# Reading a Minibinder Interface Through Its Mutations

The surface covered by the binder lay along a helical stretch and an adjoining β-strand of a stress-response A/B barrel domain-containing protein from Alphaproteobacteria. The binder was a helical miniprotein of 88 residues.

Target sequence: MSIKHVVLVEWKDNADEATINDFFNSVSDFVGKIDGVQEVEWGINFTDRAGNFSHAGIVTMDNKETLEKYGPHPLHQAALSIASPILQNIMVVDFVPN

Starting binder sequence: SVKEIRKAIIKLLSVILLQLKLGEYNEEMYEEIKKAYEKAQNAPPDDPEAIEEVIEELMEILEKNPSPAFEAFKEQAAEIMKKLKEAQ

Initially, binder helix 1 lay against target Gly71, Leu80, Ser81, Ser84, Leu87 and Ile90, while helix 4 reached target Pro72 and Gln77. All structures, and all gains or losses in binding, were computed rather than measured. Each candidate was made from and compared with the parent sequence, the best design up to that point. Mutations always refer to the binder.

## 1. Positions 11, 19, 69 and 73

Lys11 to Asn, Gln19 to Glu, Ala69 to Ser and Phe73 to Tyr gave a worse predicted binder. In the parent, Lys11 rested on target Ser81, Gln19 hydrogen-bonded to the backbone of target Gly71, and Ala69 and Phe73 met target Gln77. The candidate could not be placed reliably, so no single mutation could be blamed. The parent was kept.

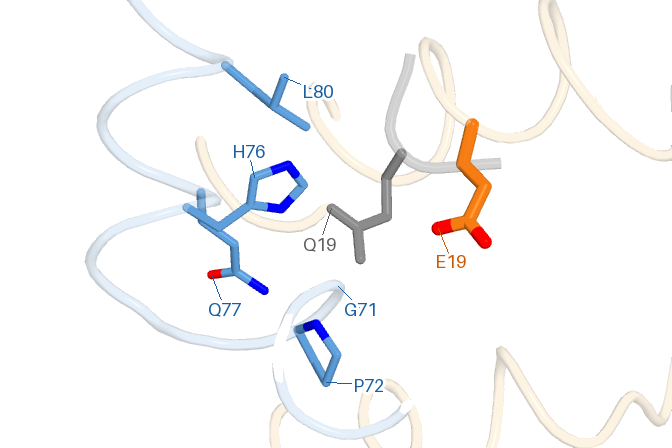
Gln19 to Glu near target Gly71, Gln77 and Leu80, with the old side chain gray, the new one orange and target residues blue. These views use one predicted model apiece and draw its polar contacts as dashes; some don't hold up in repeat predictions, and the text doesn't count them.

## 2. Position 19

With Gln19 to Asp alone, predicted binding deteriorated. Glutamine had both bonded to target Gly71 and lain against target Leu80, whereas the aspartate candidate had no dependable bound structure. Aspartate is shorter and cannot donate a hydrogen bond to a backbone carbonyl, which may explain the loss. Gln19 stayed.

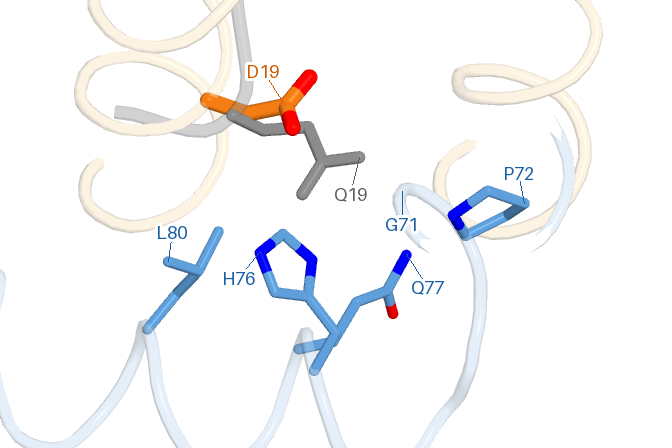
Gln19 to Asp, shown with target Gly71, Gln77 and Leu80.

## 3. Positions 18, 22 and 37

Here Leu18 to Val, Leu22 to Lys and Tyr37 to Phe sharply lowered predicted binding. Both leucines had covered target Leu80 and Ile90, while Tyr37 in helix 2 had no lasting contact. No trustworthy complex emerged. Shrinking one leucine and putting a positive charge in place of the other plausibly disrupted this hydrophobic patch, and the candidate was discarded.

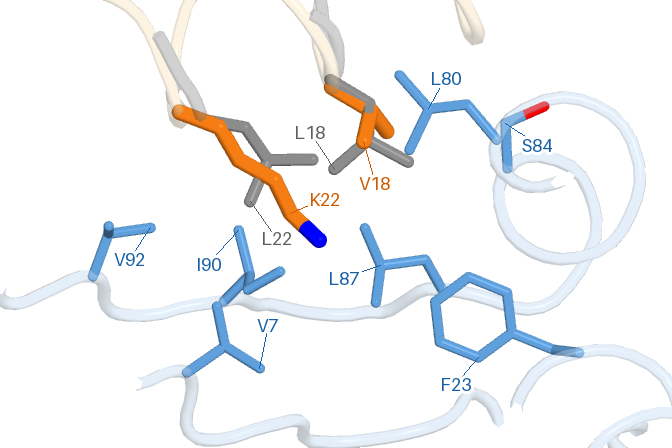
Leu18 to Val and Leu22 to Lys, laid onto the parent's pose beside target Leu80, Leu87 and Ile90.

## 4. Position 23

Gly23 to Val was predicted to stabilize binding. Glycine at this point in helix 1 had made no consistent contact, but valine reached target Tyr70, Gly71 and His76, and neighbouring Leu22 gained target Val7. The small nonpolar side chain probably filled unused space at the interface. This candidate became the parent sequence.

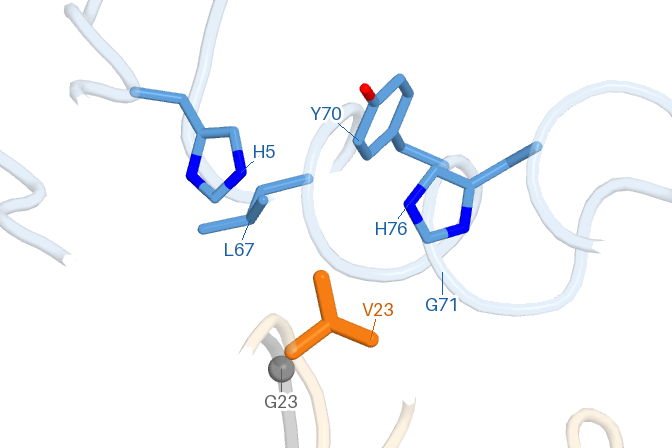
Gly23 to Val beside target Tyr70, Gly71 and His76.

## 5. Positions 18, 22 and 78

The candidate with Leu18 to Ile, Leu22 to Glu and Ala78 to Lys was a better predicted binder than its parent. Ile18 kept target Leu80, Ser84 and Leu87 but lost Ile90. Glu22 exchanged leucine's hydrophobic contacts for hydrogen bonds to target His5 and His76 and packing against target Val92. Position 78 stayed clear of the target.

A carboxylate suits histidines that can donate hydrogen bonds, making Glu22 a plausible contributor, although it was not tested alone. All three mutations were carried forward.

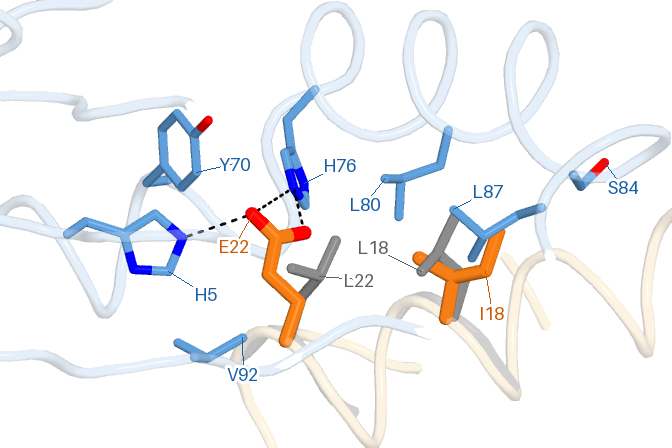
Leu22 to Glu and Leu18 to Ile among target His5, His76, Leu80, Leu87 and Val92.

## 6. Position 14

Ser14 to Gly brought essentially no change in predicted binding. Serine had hydrogen-bonded to target Ser84, which glycine only grazed. That bond apparently contributed little, perhaps because water could replace it. The parent was retained.

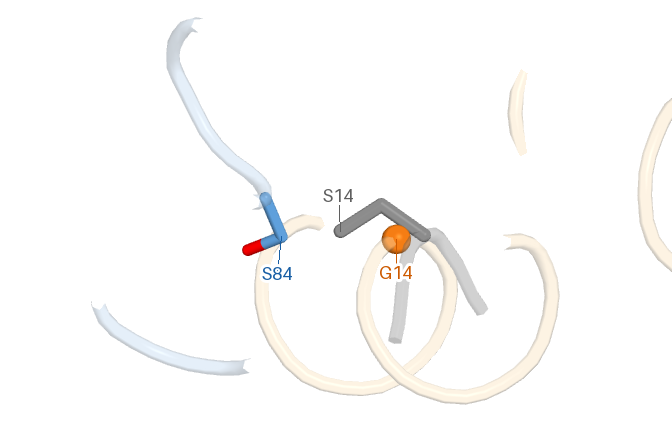
Ser14 to Gly opposite target Ser84.

## 7. Positions 11, 14, 69 and 73

With Lys11 to Asn, Ser14 to Gly, Ala69 to Ser and Phe73 to His, predicted binding improved. Where lysine had merely leaned on target Ser81, Asn11 hydrogen-bonded to its side chain and backbone, and bonded through its own backbone to target Ser84. His73 replaced packing on target Gln77 with a hydrogen bond, while Ser69 lost alanine's backbone bond to that residue. Ile18 gained target Ala83.

Matching polar groups to a polar surface probably helped. Gly14, still scarcely in contact, had been neutral alone, but credit could not be divided further. The whole set entered the parent sequence.

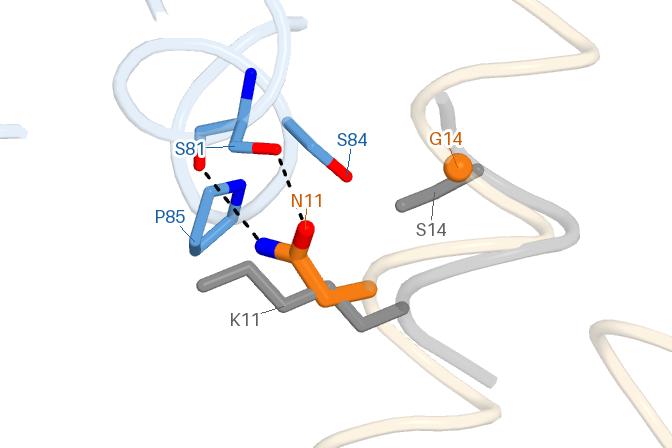
Lys11 to Asn and Ser14 to Gly near target Ser81, Ser84 and Pro85.

## 8. Position 26

Here Asn26 to Asp kept predicted binding about steady. Neither side chain at this loop position engaged the target, so the added charge presumably had little to act on. The mutation was not adopted.

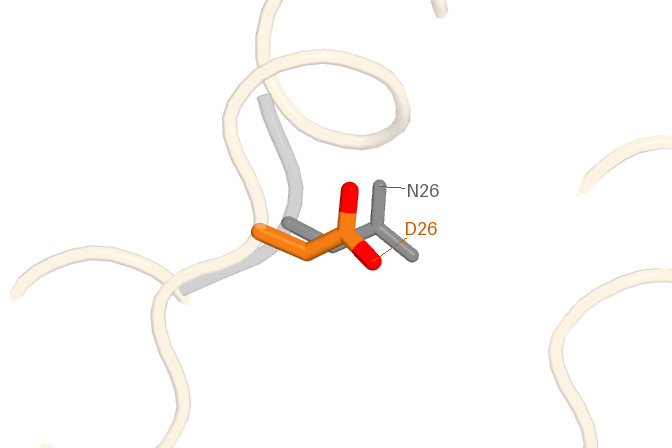
Asn26 to Asp, with no target residue close enough to be drawn.

## 9. Positions 10, 11 and 22

Ile10 to Val, Asn11 to Phe and Glu22 to Asp were together predicted to be strongly destabilizing for binding. Ile10 had only brushed target Ser84, but the other two residues had hydrogen-bonded to the target's serines and histidines. The candidate's placement was uncertain. Phenylalanine lacks asparagine's polar groups, and aspartate may have been too short to span the histidines. The parent stood.

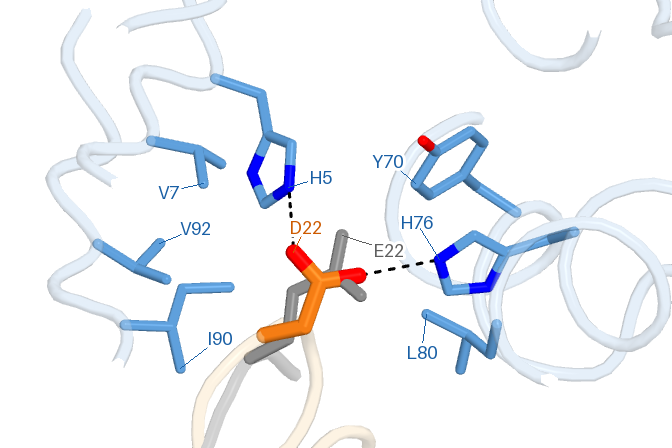
Glu22 to Asp, shown with target His5, His76 and Val92.

## 10. Positions 18, 22 and 23

The candidate with Ile18 to Gln, Glu22 to Met and Val23 to Ala was a far worse predicted binder and was dropped. No convincing complex was obtained. The mutations put an amide where isoleucine had met target Leu80 and Leu87, removed the histidines' bonding partner, and trimmed the side chain facing target Gly71. Any of these could have contributed.

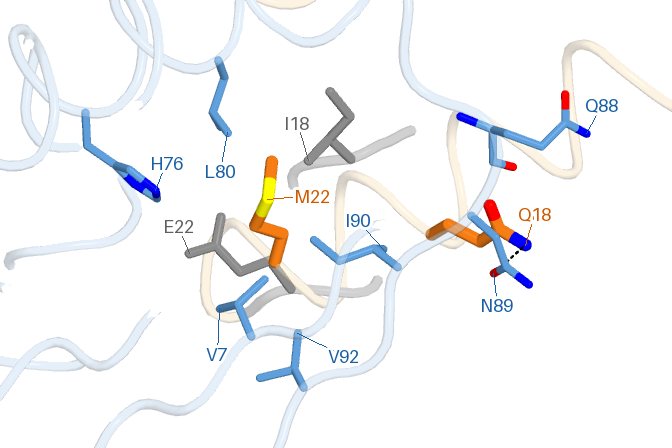
Glu22 to Met and Ile18 to Gln near target His76, Leu80, Ile90 and Val92.

## 11. Position 72

Ala72 to Val yielded a better predicted binder. Alanine in helix 4 had no regular contact with the target, whereas valine settled against target Pro72 and Gln77. As at position 23, modest nonpolar bulk seemed to close a gap. Val72 joined the parent sequence.

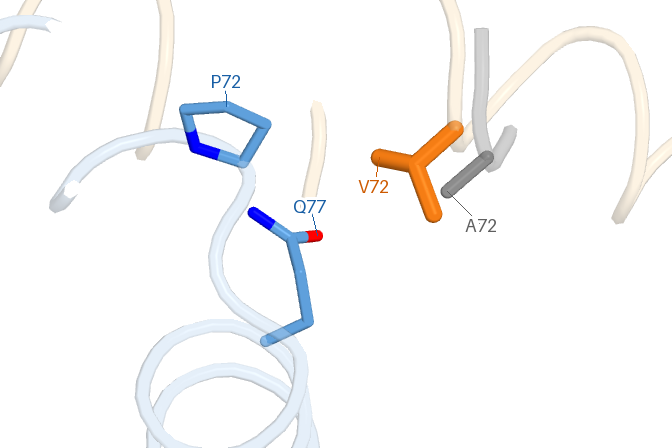
Ala72 to Val beside target Pro72 and Gln77.

## 12. Position 22, asparagine

With Glu22 to Asn, predicted binding deteriorated greatly. Asparagine still hydrogen-bonded to target His5 and His76 and touched Ile90, but packing on target His5 and Val92 disappeared, as did the packing of Gln19 on target Gly71. Hydrogen bonds alone thus seemed insufficient, and glutamate's length, charge or both probably mattered. Glu22 was kept.

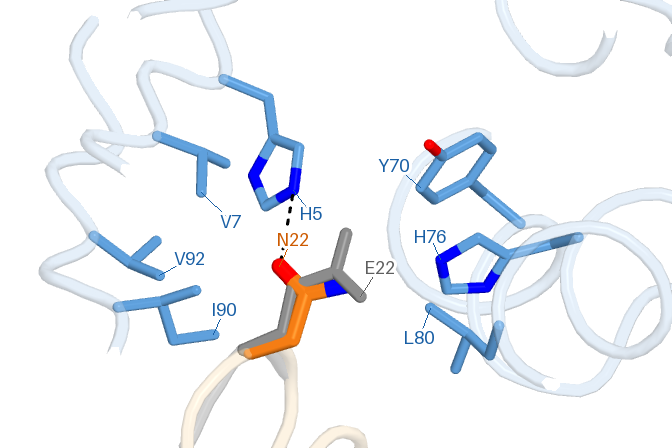
Glu22 to Asn among target His5, His76, Ile90 and Val92.

## 13. Position 22, phenylalanine

Here Glu22 to Phe lowered predicted binding severely, leaving no reliable bound arrangement. The ring could not reproduce glutamate's hydrogen bonds to the target histidines and may have crowded a site that had once accommodated leucine. The parent was unchanged.

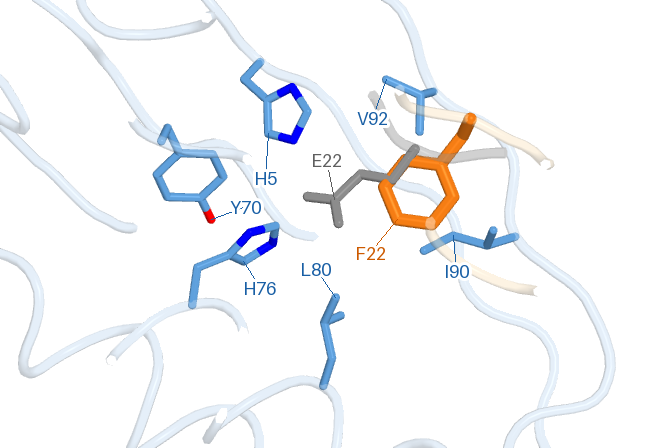
Glu22 to Phe, shown with target His5, His76 and Ile90.

## 14. Position 22, tyrosine

Glu22 to Tyr was predicted to destabilize binding greatly. Again the binder could not be positioned with confidence. A hydroxyl on a bulky, rigid ring was apparently no substitute for the carboxylate between target His5 and His76, and glutamate remained.

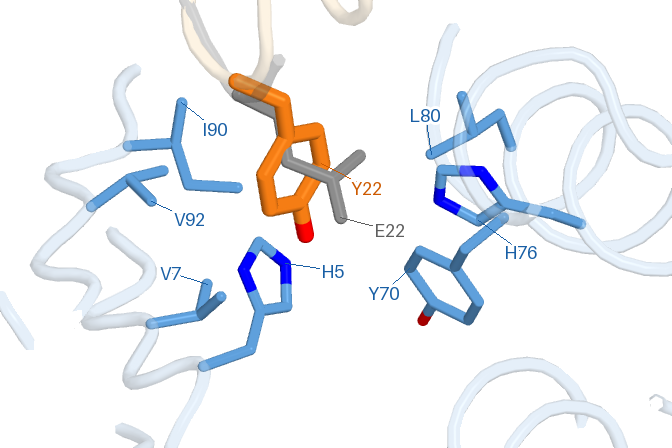
Glu22 to Tyr, shown with target His5, Tyr70 and His76.

## 15. Positions 14, 22 and 23

The candidate with Gly14 to Asn, Glu22 to Gln and Val23 to Arg was a much poorer predicted binder and was set aside. Its bound geometry was unresolved. Glutamine preserved glutamate's length without its charge, but larger side chains also arrived opposite target Ser84 and Gly71. The result therefore did not isolate the role of charge.

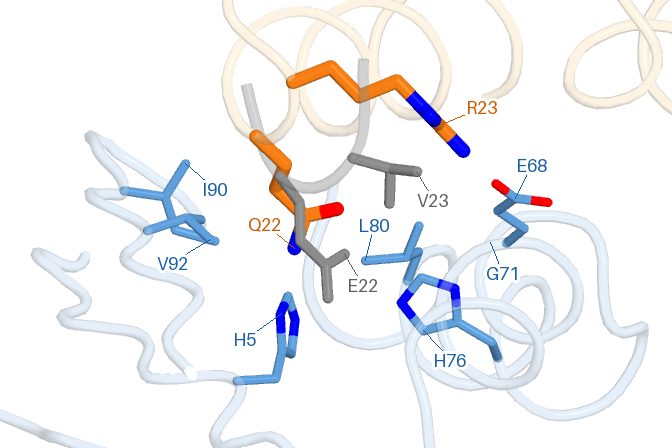
Glu22 to Gln and Val23 to Arg near target His5, Gly71 and His76.

## 16. Positions 3, 9 and 70

Lys3 to Glu, Ile9 to Leu and Phe70 to Ser made a better predicted binder. None of these positions held the target before or after. Elsewhere, Pro68 gained target Pro72, while Asn11, Val23 and His73 lost packing on target Ser81, Gly71 and Gln77, respectively. The contacts did not explain the gain. All three mutations were carried forward.

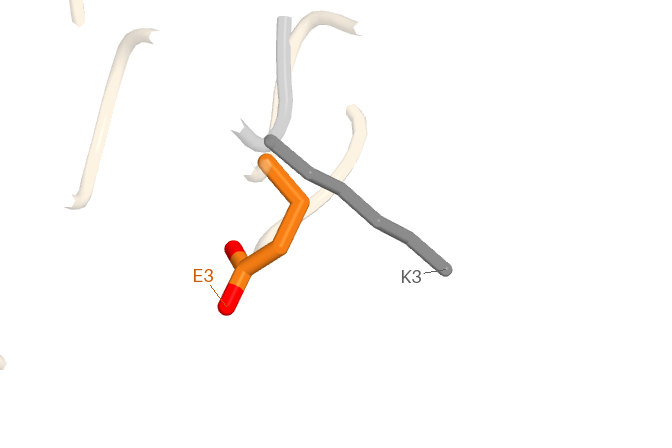
Lys3 to Glu, with no target residue near enough to be drawn.

## 17. Positions 19, 37, 44 and 73

With Gln19 to Glu, Tyr37 to Leu, Pro44 to Asp and His73 to Phe, predicted binding deteriorated. Glu19 preserved the hydrogen bond that glutamine by now made to target Gln77, but lost the one to the Gly71 backbone, as expected without an amide donor. Phe73 packed on target Gln77 instead of bonding to it. Position 37 lost a marginal contact with target Lys12, and loop position 44 remained uninvolved. The lost hydrogen bonds offered the likeliest explanation, and the parent was kept.

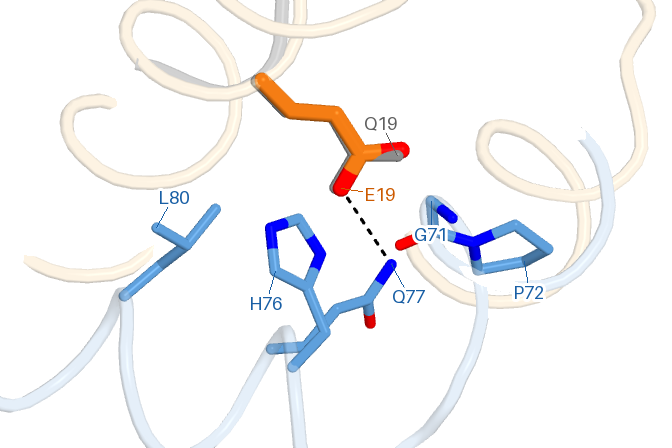
Gln19 to Glu beside target Gly71, Pro72 and Gln77.

## 18. Positions 19, 21 and 68

Here Gln19 to Ile, Lys21 to Gln and Pro68 to Phe lowered predicted binding. Ile19 lay against target Gly71 and Leu80 but made no hydrogen bonds. Gln21 kept target Ile90 but lost lysine's bond to target Asn89, while Phe68 added target Lys69 to proline's contact with Pro72. Asn11 also lost its backbone-mediated bonds. New packing, including some from Val15, Val23 and Ser69, apparently failed to repay these polar losses. The mutations were not retained.

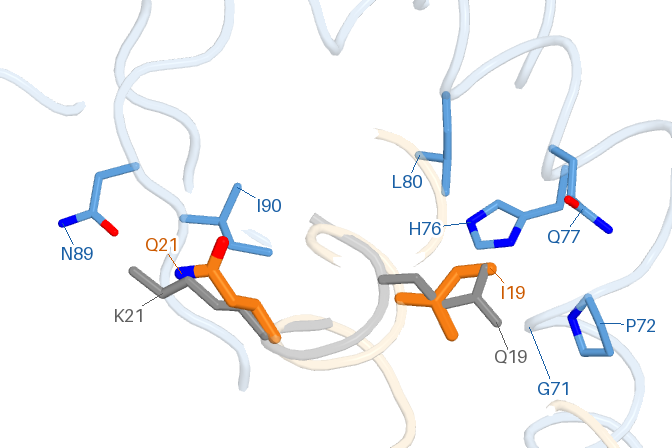
Gln19 to Ile and Lys21 to Gln near target Gly71, Gln77, Leu80, Asn89 and Ile90.

## What the target asks of a binder

Candidate 16 was the best overall, with a confidently modelled interface and far better predicted binding than the starting design.

Final binder sequence: SVEEIRKALINLLGVILIQLKEVEYNEEMYEEIKKAYEKAQNAPPDDPEAIEEVIEELMEILEKNPSPSSEVHKEQAKEIMKKLKEAQ

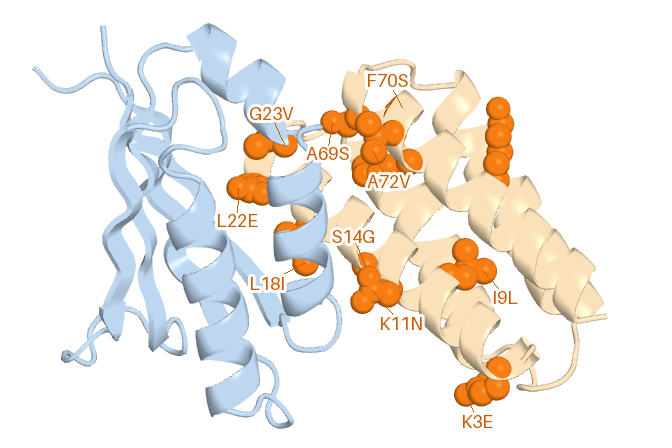
The final complex, with the target pale blue, the binder pale orange and side chains that differ from the start as orange spheres.

The predictions favored a hydrophobic centre flanked by well-matched polar groups, mostly on helix 1. Val15 and Ile18 covered the patch around target Leu80. Position 22 was best served by glutamate, which bonded to target His5 and His76 while packing against Ile90 and Val92. Position 19 favored glutamine, whose amide could engage the target's Gly71 backbone and Gln77. Asn11 at target Ser81 and Ser84, Lys21 at target Asn89, and His73 at target Gln77 completed the polar contacts, although none was tested alone.

At the margins, Pro68 met target Pro72. Valine at positions 23 and 72 each improved predicted binding, though neither held a steady contact in the final model. The predictions argued against asparagine or aromatic rings at position 22 and aspartate at position 19. Less directly, they disfavored a smaller or polar residue at position 18, and trading the binder's hydrogen-bonding side chains for nonpolar bulk.